Client: My target is a DUF3813 domain-containing protein from Bacillaceae: MPYHKDKQQAYQAAEQGYHHAIEVSKQLNASNSEYGVYYSHFMTENEKARQQIENALETASEHQHSQLKNYLNELEQLQNQFPKP

The starting nanobody is: QVQLVETGGGLVQPGGSLRLSCTASGFTFSNFSMRWVRQAPGKGLEWLSGIISTGKLTTYADSVKGRFTISRDNAKNTLYLQMNSLQPDDTAVYFCAALLIGGAGIGGAGGGMEYWGQGTQVTVSS

Here is the predicted structure of the unmutated complex.
């Protein structure tokens, strides 16, 4: 019986969003003439990941809470590495 | 009293390698993401590579991807740049910079609250 289904789904969505934002960031190339399009896409996916992580924090265990906070910090640092178009 | 001191620059022949170091003091190094930037003679600043505070995620400009490797040792408060397959157009002053985490207005291209070193000269000449 999935007594923790919604909690486990929220945590899994946050992890998937985090890894997806990282994968999208690998497509960024400031020399590309379409950089602005890729940058906007990354910013959208990064914000989506942040929202998923914040949602998961509402039901996270103490250990999961620490991991999710680290993901937020890492995504913020990653975002700041890329120049605005 | 924030200090970032780059070392390891010098003269090398084309195809050669150098390892740059950036030693930090006056702040909690392990809380900052870091980057390498260079300025060739008569040119503007060129961002090269970045690394988050834990070292887990790295980024590279296409011009150096595959040739340069950024790393950090938080126990030694030191940032590194391993540069391989150096060519004459890699000749520049190389700077390390510490990025303020969570600061408003940091756009990755020299804006906002950043700390910078004085630079170290790298010259690649045949």
């Amino acid at each position: 019986m999935p007594y923790h289904k919604d909690k486990q789904q929220a945590y899994q969505a946050a992890e998937q969003g985090y890894h997806h934002a990282i994968e999208v960031s690998k497509q960024l190339n400031a020399s590309n003439s379409e950089y602005g399009v890729y940058y906007s896409h990354f910013m959208t996916e990064n914000e989506k990941a942040r929202q998923q992580i914040e949602n998961a924090l509402e039901t996270a265990s103490e250990h999961q809470h620490s991991q999710l906070k680290n993901y937020l910090n890492e995504l913020e640092q990653l975002q700041n590495q890329f120049p605005k178009p | 009293q924030v200090q970032l001191v780059e070392t390891g620059g010098g003269l090398v022949q084309p195809g050669g390698s150098l390892r740059l170091s950036c030693t930090a003091s006056g702040f909690t190094f392990s809380n900052f993401s870091m980057r390498w930037v260079r300025q060739a003679p008569g040119k503007g600043l060129e961002w090269l590579s970045g690394i988050i505070s834990t070292g887990k995620l790295t980024t590279y400009a296409d011009s150096v991807k595959g040739r340069f490797t950024i790393s950090r040792d938080n126990a030694k408060n030191t940032l590194y740049l391993q540069m391989n397959s150096l060519q004459p157009d890699d000749t520049a002053v190389y700077f390390c910079a510490a990025l303020l985490i969570g600061g408003a207005g940091i756009g990755g291209a020299g804006g906002g609250m950043e700390y910078w070193g004085q630079g170290t000269q790298v010259t690649v000449s045949s």

Consultant: Every structure and outcome here is a computational prediction, not an assay measurement.

Client: Numbering sequentially along each chain, the first round changes nanobody Ser33 to Gln. Does it gain or lose affinity?

Consultant: It gains predicted affinity. Serine at this CDR1 position only grazes target Gln77 and Gln81, whereas glutamine rests against the first and hydrogen-bonds to the second. The longer reach probably helps, even though binder Lys56 loses a hydrogen bond to target Tyr18. This becomes the template, the best design so far, on which substitutions are made.

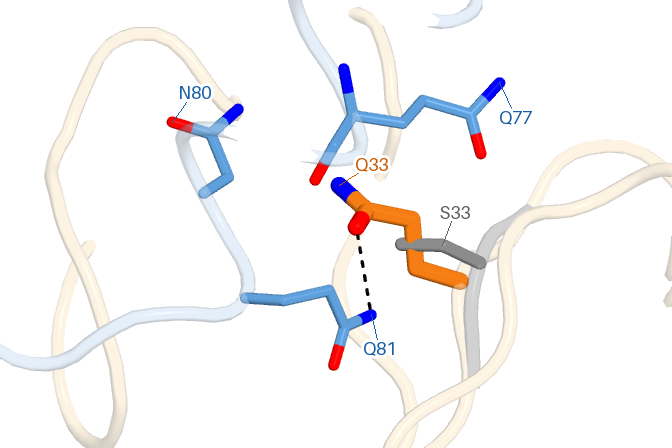
Ser33 to Gln, with the old side chain gray, the new one orange, and target Gln77, Asn80 and Gln81 blue. In every panel, a dashed line is a polar contact in that particular model; only those that persist from model to model count as bonds in the text.

Client: Which direction does affinity move with Gln33 to His?

Consultant: Sharply downward in the prediction, with no reliable bound arrangement. A rigid ring may be unable to reach target Gln81 as the flexible amide does. Gln33 stays.

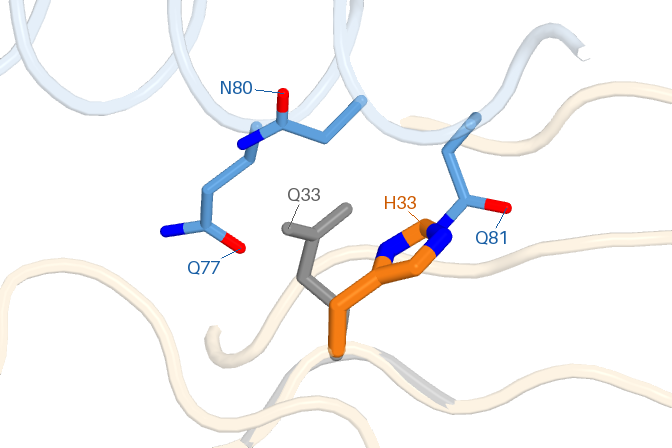
Gln33 to His, overlaid on the template's pose, near target Gln77, Asn80 and Gln81.

Client: Is Ile101 to Ser worth synthesizing for tighter binding?

Consultant: Probably not; predicted binding looks unchanged. Both residues lie against target Gln77, suggesting that this CDR3 position needs little hydrophobic bulk. The template keeps isoleucine.

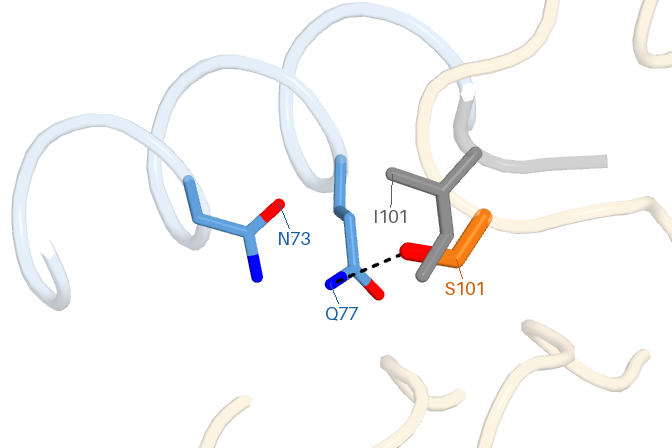
Ile101 to Ser beside target Asn73 and Gln77.

Client: Tell me whether Met34 to Gln with Gly50 to Asn gains or loses affinity.

Consultant: It loses a great deal of predicted affinity and has no dependable pose. In the template, Met34 in CDR1 and Gly50 in CDR2 both brush target Gln81. Asparagine may crowd that spot, or glutamine may unsettle the nanobody's core, where residue 34 usually points. Neither is kept.

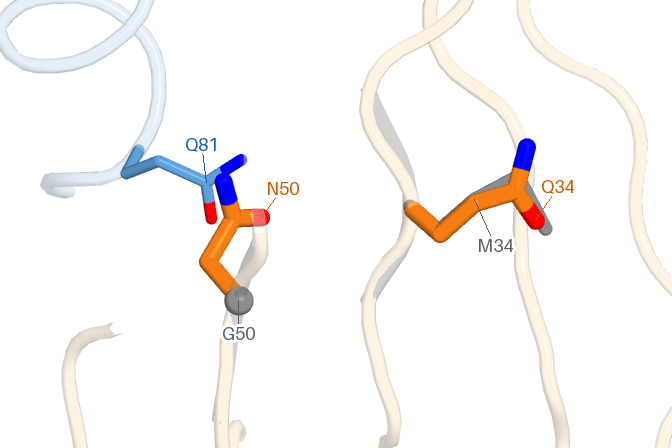
Met34 to Gln and Gly50 to Asn, overlaid on the template's pose, near target Gln81.

Client: Where does affinity go with Ile52 to Thr and Leu57 to Ile, both in CDR2?

Consultant: Far downward, as modelled, and the placement becomes uncertain. The template's Ile52 sits against target Glu74 and Gln77, and its Leu57 against target Ile22. Threonine offers less hydrocarbon, and isoleucine branches closer to the backbone than leucine, so either could spoil the fit against these helices. The template stands.

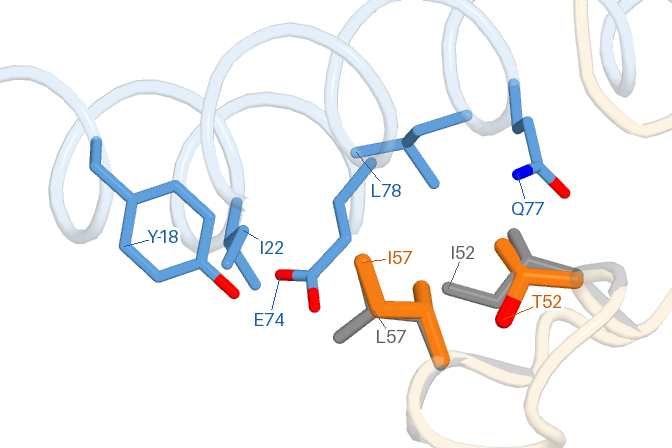
Ile52 to Thr and Leu57 to Ile, overlaid on the template's pose, near target Ile22, Glu74 and Gln77.

Client: Would Gly105 to Tyr be worth making?

Consultant: No, it is expected to bind far worse, with no convincing complex. This CDR3 glycine skims target Asn80, and a large ring may lack room or restrict the loop's shape. Glycine remains.

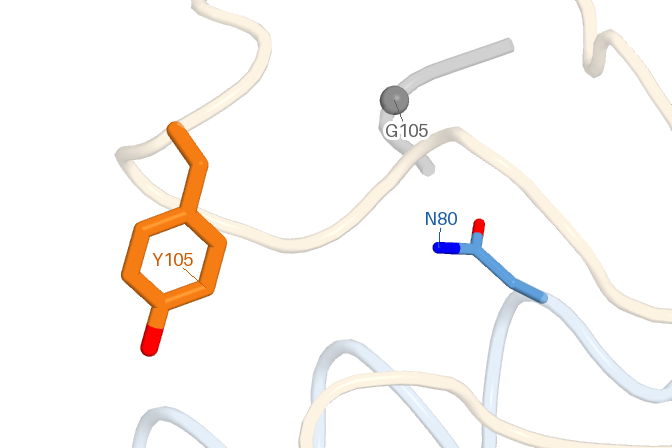
Gly105 to Tyr, overlaid on the template's pose, beside target Asn80.

Client: Does Ala104 to Lys with Gly107 to Arg gain or lose affinity?

Consultant: Neither; computed affinity is about the same. Neither new CDR3 side chain holds a target contact, whereas before, Ala104 had none and Gly107 grazed target Lys84. Elsewhere, binder Lys56 regains its hydrogen bond to target Tyr18 and binder Ile101 meets target Glu76, without evident benefit. The pair is not carried forward.

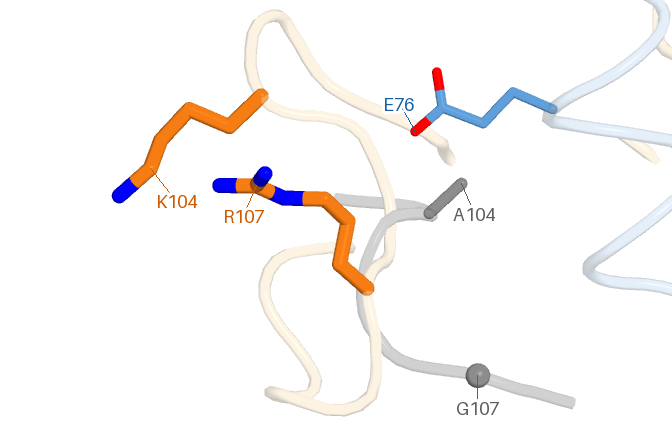
Ala104 to Lys and Gly107 to Arg near target Glu76, with the template overlaid on the variant's pose.

Client: Which way does affinity move in a round combining Gln33 to Ser, Lys56 to Gly and Gly108 to Tyr?

Consultant: Steeply downward by prediction, leaving no trustworthy pose. The binder gives up the amide that bonds to target Gln81 and the CDR2 lysine that forms a salt bridge with target Glu74. It also adds bulk at a CDR3 position with no lasting contact. The blame cannot be divided, and all three are dropped.

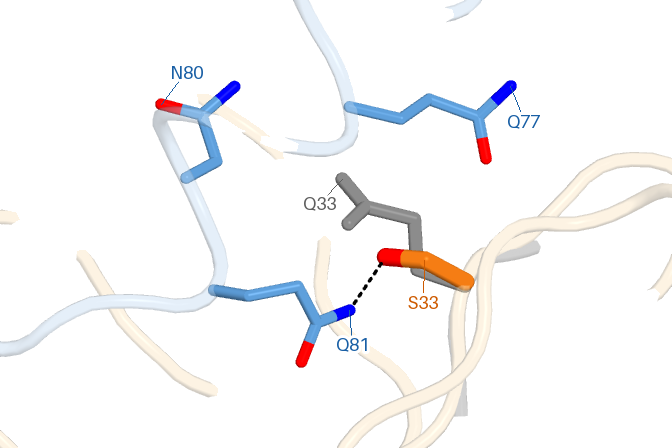
Gln33 to Ser near target Gln77, Asn80 and Gln81.

Client: Is Ser53 to Arg worth synthesizing?

Consultant: No, its predicted binding is much weaker and its placement unresolved. Ser53 in CDR2 hydrogen-bonds to target Gln77 through both backbone and side chain. Arginine is probably too long for that close arrangement, so the template is unchanged.

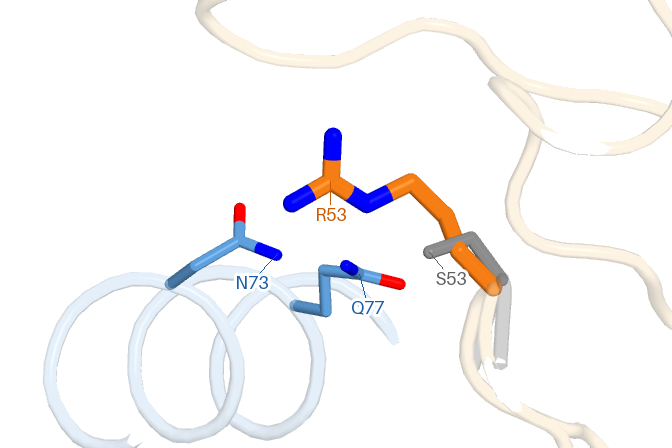
Ser53 to Arg, overlaid on the template's pose, near target Asn73 and Gln77.

Client: Does Gly107 to Ser gain or lose affinity?

Consultant: Neither, according to the prediction. The faint contact with target Lys84 disappears, as it does with arginine, so it seems to matter little. The template retains glycine.

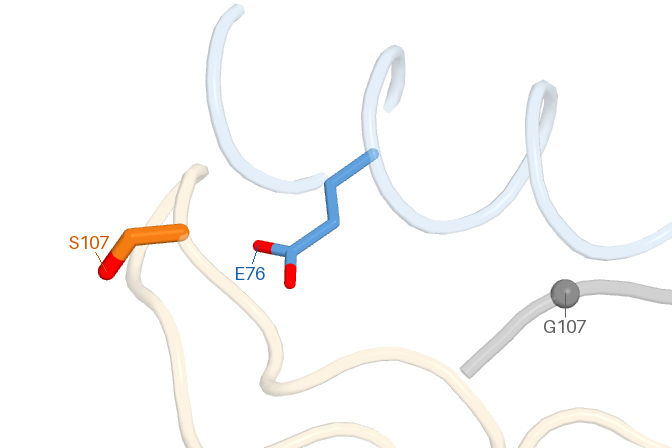
Gly107 to Ser near target Glu76, with the template overlaid on the variant's pose.

Client: Which direction does affinity take with Ser53 to Asn and Ile101 to Val?

Consultant: Upward, as computed. Asn53 preserves both hydrogen bonds to target Gln77 and also nestles against it, while Val101 keeps isoleucine's contact with that residue. The backbone of binder Met34 gains a hydrogen bond to target Gln81. A snugger polar fit is plausible, but neither substitution appears alone. Both enter the template.

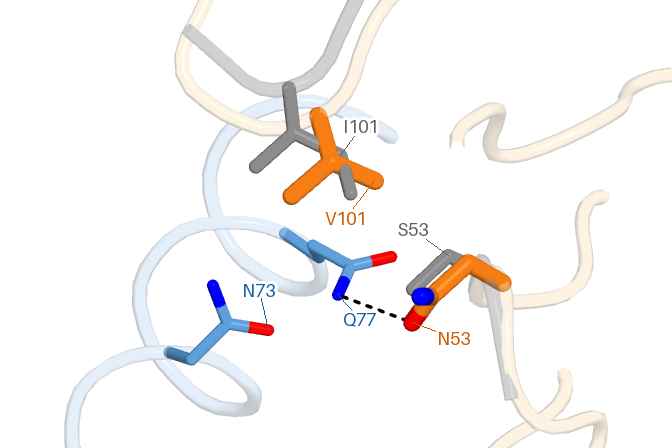
Ser53 to Asn and Ile101 to Val near target Asn73 and Gln77.

Client: Should I synthesize Asn53 to Phe with Thr59 to Val?

Consultant: No, it is predicted to bind far worse, and no credible pose emerges. Phenylalanine is bulky and cannot make asparagine's side-chain hydrogen bond to target Gln77. Valine removes the hydroxyl from CDR2's Thr59, which lies against target Phe82. Either could hurt, and neither is adopted.

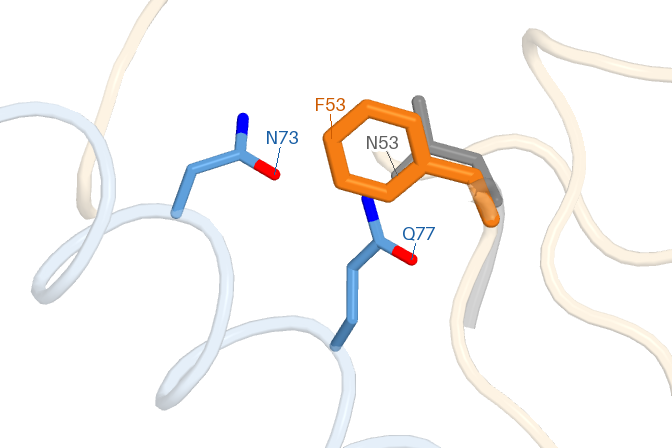
Asn53 to Phe beside target Asn73 and Gln77.

Client: Tell me whether Met34 to Val, Thr59 to Asn and Gly102 to His together gain or lose affinity.

Consultant: They gain modelled affinity. Asn59 maintains the contact with target Phe82 and adds a hydrogen bond to target Gln81. Val34 loses methionine's backbone bond to that glutamine, and His102 in CDR3 only brushes target Glu76, as glycine does. The new amide is a tempting explanation, but the credit belongs to the set, which joins the template.

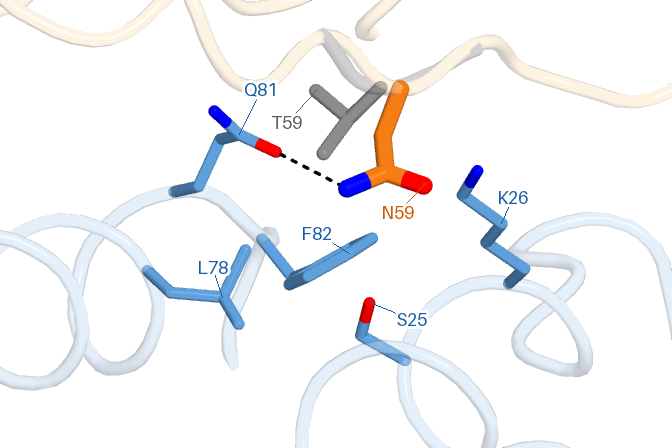
Thr59 to Asn among target Ser25, Lys26, Leu78, Gln81 and Phe82.

Client: Where does affinity move with Ile52 to Leu?

Consultant: A long way down in the prediction. Leucine still lies against target Glu74 and Gln77, though binder Lys56 loses the hydrogen bond to target Tyr18 that the current template has. The contacts hardly explain so large a drop; isoleucine's exact shape may matter. Ile52 stays.

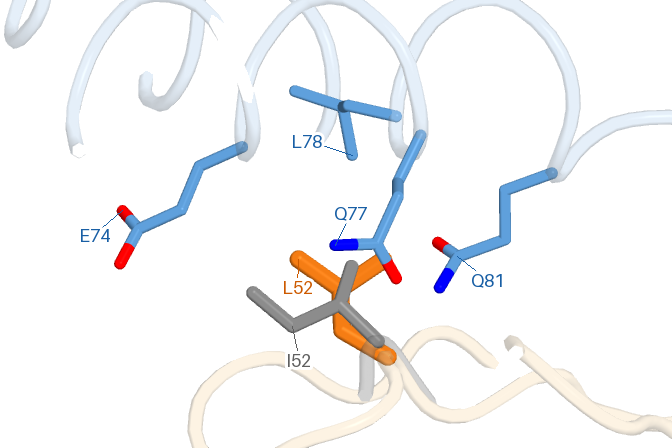
Ile52 to Leu near target Glu74, Gln77, Leu78 and Gln81.

Client: Is Asn59 to Ser worth making for tighter binding?

Consultant: No, it is expected to bind worse. Serine keeps the bond to target Gln81 and the contact with target Phe82, but binder Asn53 loses both hydrogen bonds to target Gln77. Binder Gln33 trades packing against that residue for a hydrogen bond and leans on target Gln81, while binder Val101 meets target Glu76. The shorter side chain may shift the whole interface. Asn59 is retained.

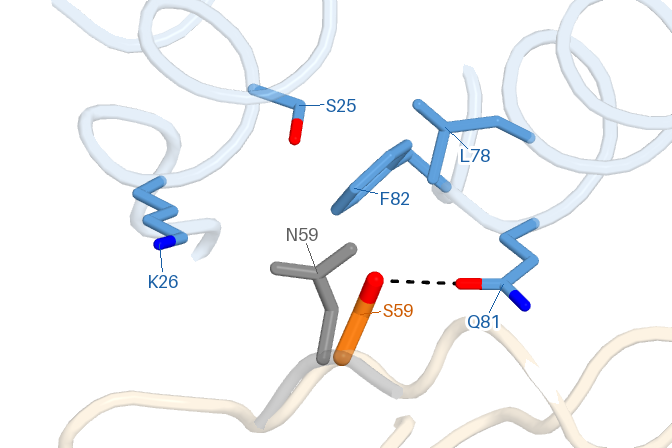
Asn59 to Ser among target Ser25, Lys26, Leu78, Gln81 and Phe82.

Client: Does a round of Ile52 to Gln, Asn53 to His and Lys56 to Asn gain or lose affinity?

Consultant: It loses heavily in the prediction, with no reliable placement. It replaces the CDR2 side chains that pack against target Glu74 and Gln77, hydrogen-bond to target Gln77 and Tyr18, and pair with the glutamate's charge. Their separate costs are unknown, and the template stands.

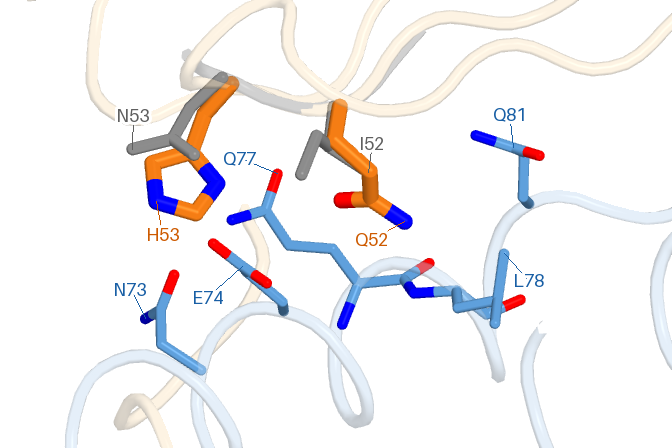
Ile52 to Gln and Asn53 to His, overlaid on the template's pose, near target Asn73, Glu74 and Gln77.

Client: Which design ranks best overall?

Consultant: The one carrying Ser33 to Gln, Met34 to Val, Ser53 to Asn, Thr59 to Asn, Ile101 to Val and Gly102 to His. It is predicted to bind far better than the start, with a confidently modelled interface.

Its sequence is: QVQLVETGGGLVQPGGSLRLSCTASGFTFSNFQVRWVRQAPGKGLEWLSGIINTGKLTNYADSVKGRFTISRDNAKNTLYLQMNSLQPDDTAVYFCAALLVHGAGIGGAGGGMEYWGQGTQVTVSS

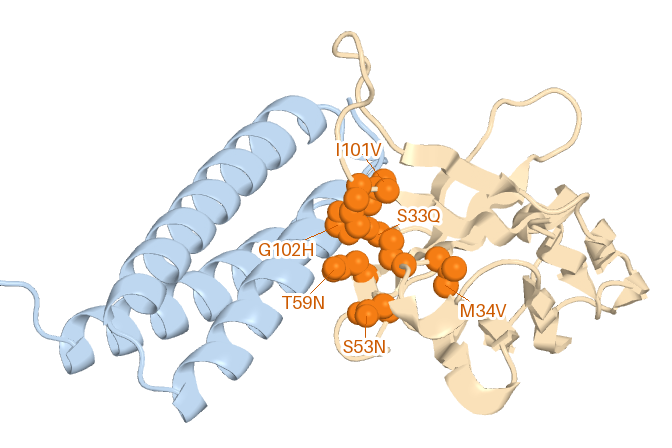
The final complex, with the target pale blue, the binder pale orange and side chains differing from the start as orange spheres.

Client: What does this target want from a binder?

Consultant: The predictions favor amides facing the target's own helical amides, Gln77, Asn80 and Gln81. In the final design, binder Gln33 bonds to the backbone of target Gln77, binder Asn53 also bonds to that residue, and binder Asn59 bonds to target Gln81. Single substitutions support Gln33, Asn59 and especially the branched hydrophobic Ile52, while Asn53 is supported only in combination.

The models also favor keeping the binder's positive Lys56 by target Glu74 and hydrophobic Leu57 by target Ile22, though neither is varied alone. Other contacts are never varied: binder Arg35 and Leu99 with target Asn80, framework Trp47 with target Gln81, Phe82 and Pro83, and framework Asp62 with target Asn29.

On the binder, the predictions argue against histidine at 33, leucine at 52, bulky side chains at 53, tyrosine at 105 and serine at 33 or 59. Positions 101, 104 and 107 look tolerant, with little sign that changing them tightens predicted binding.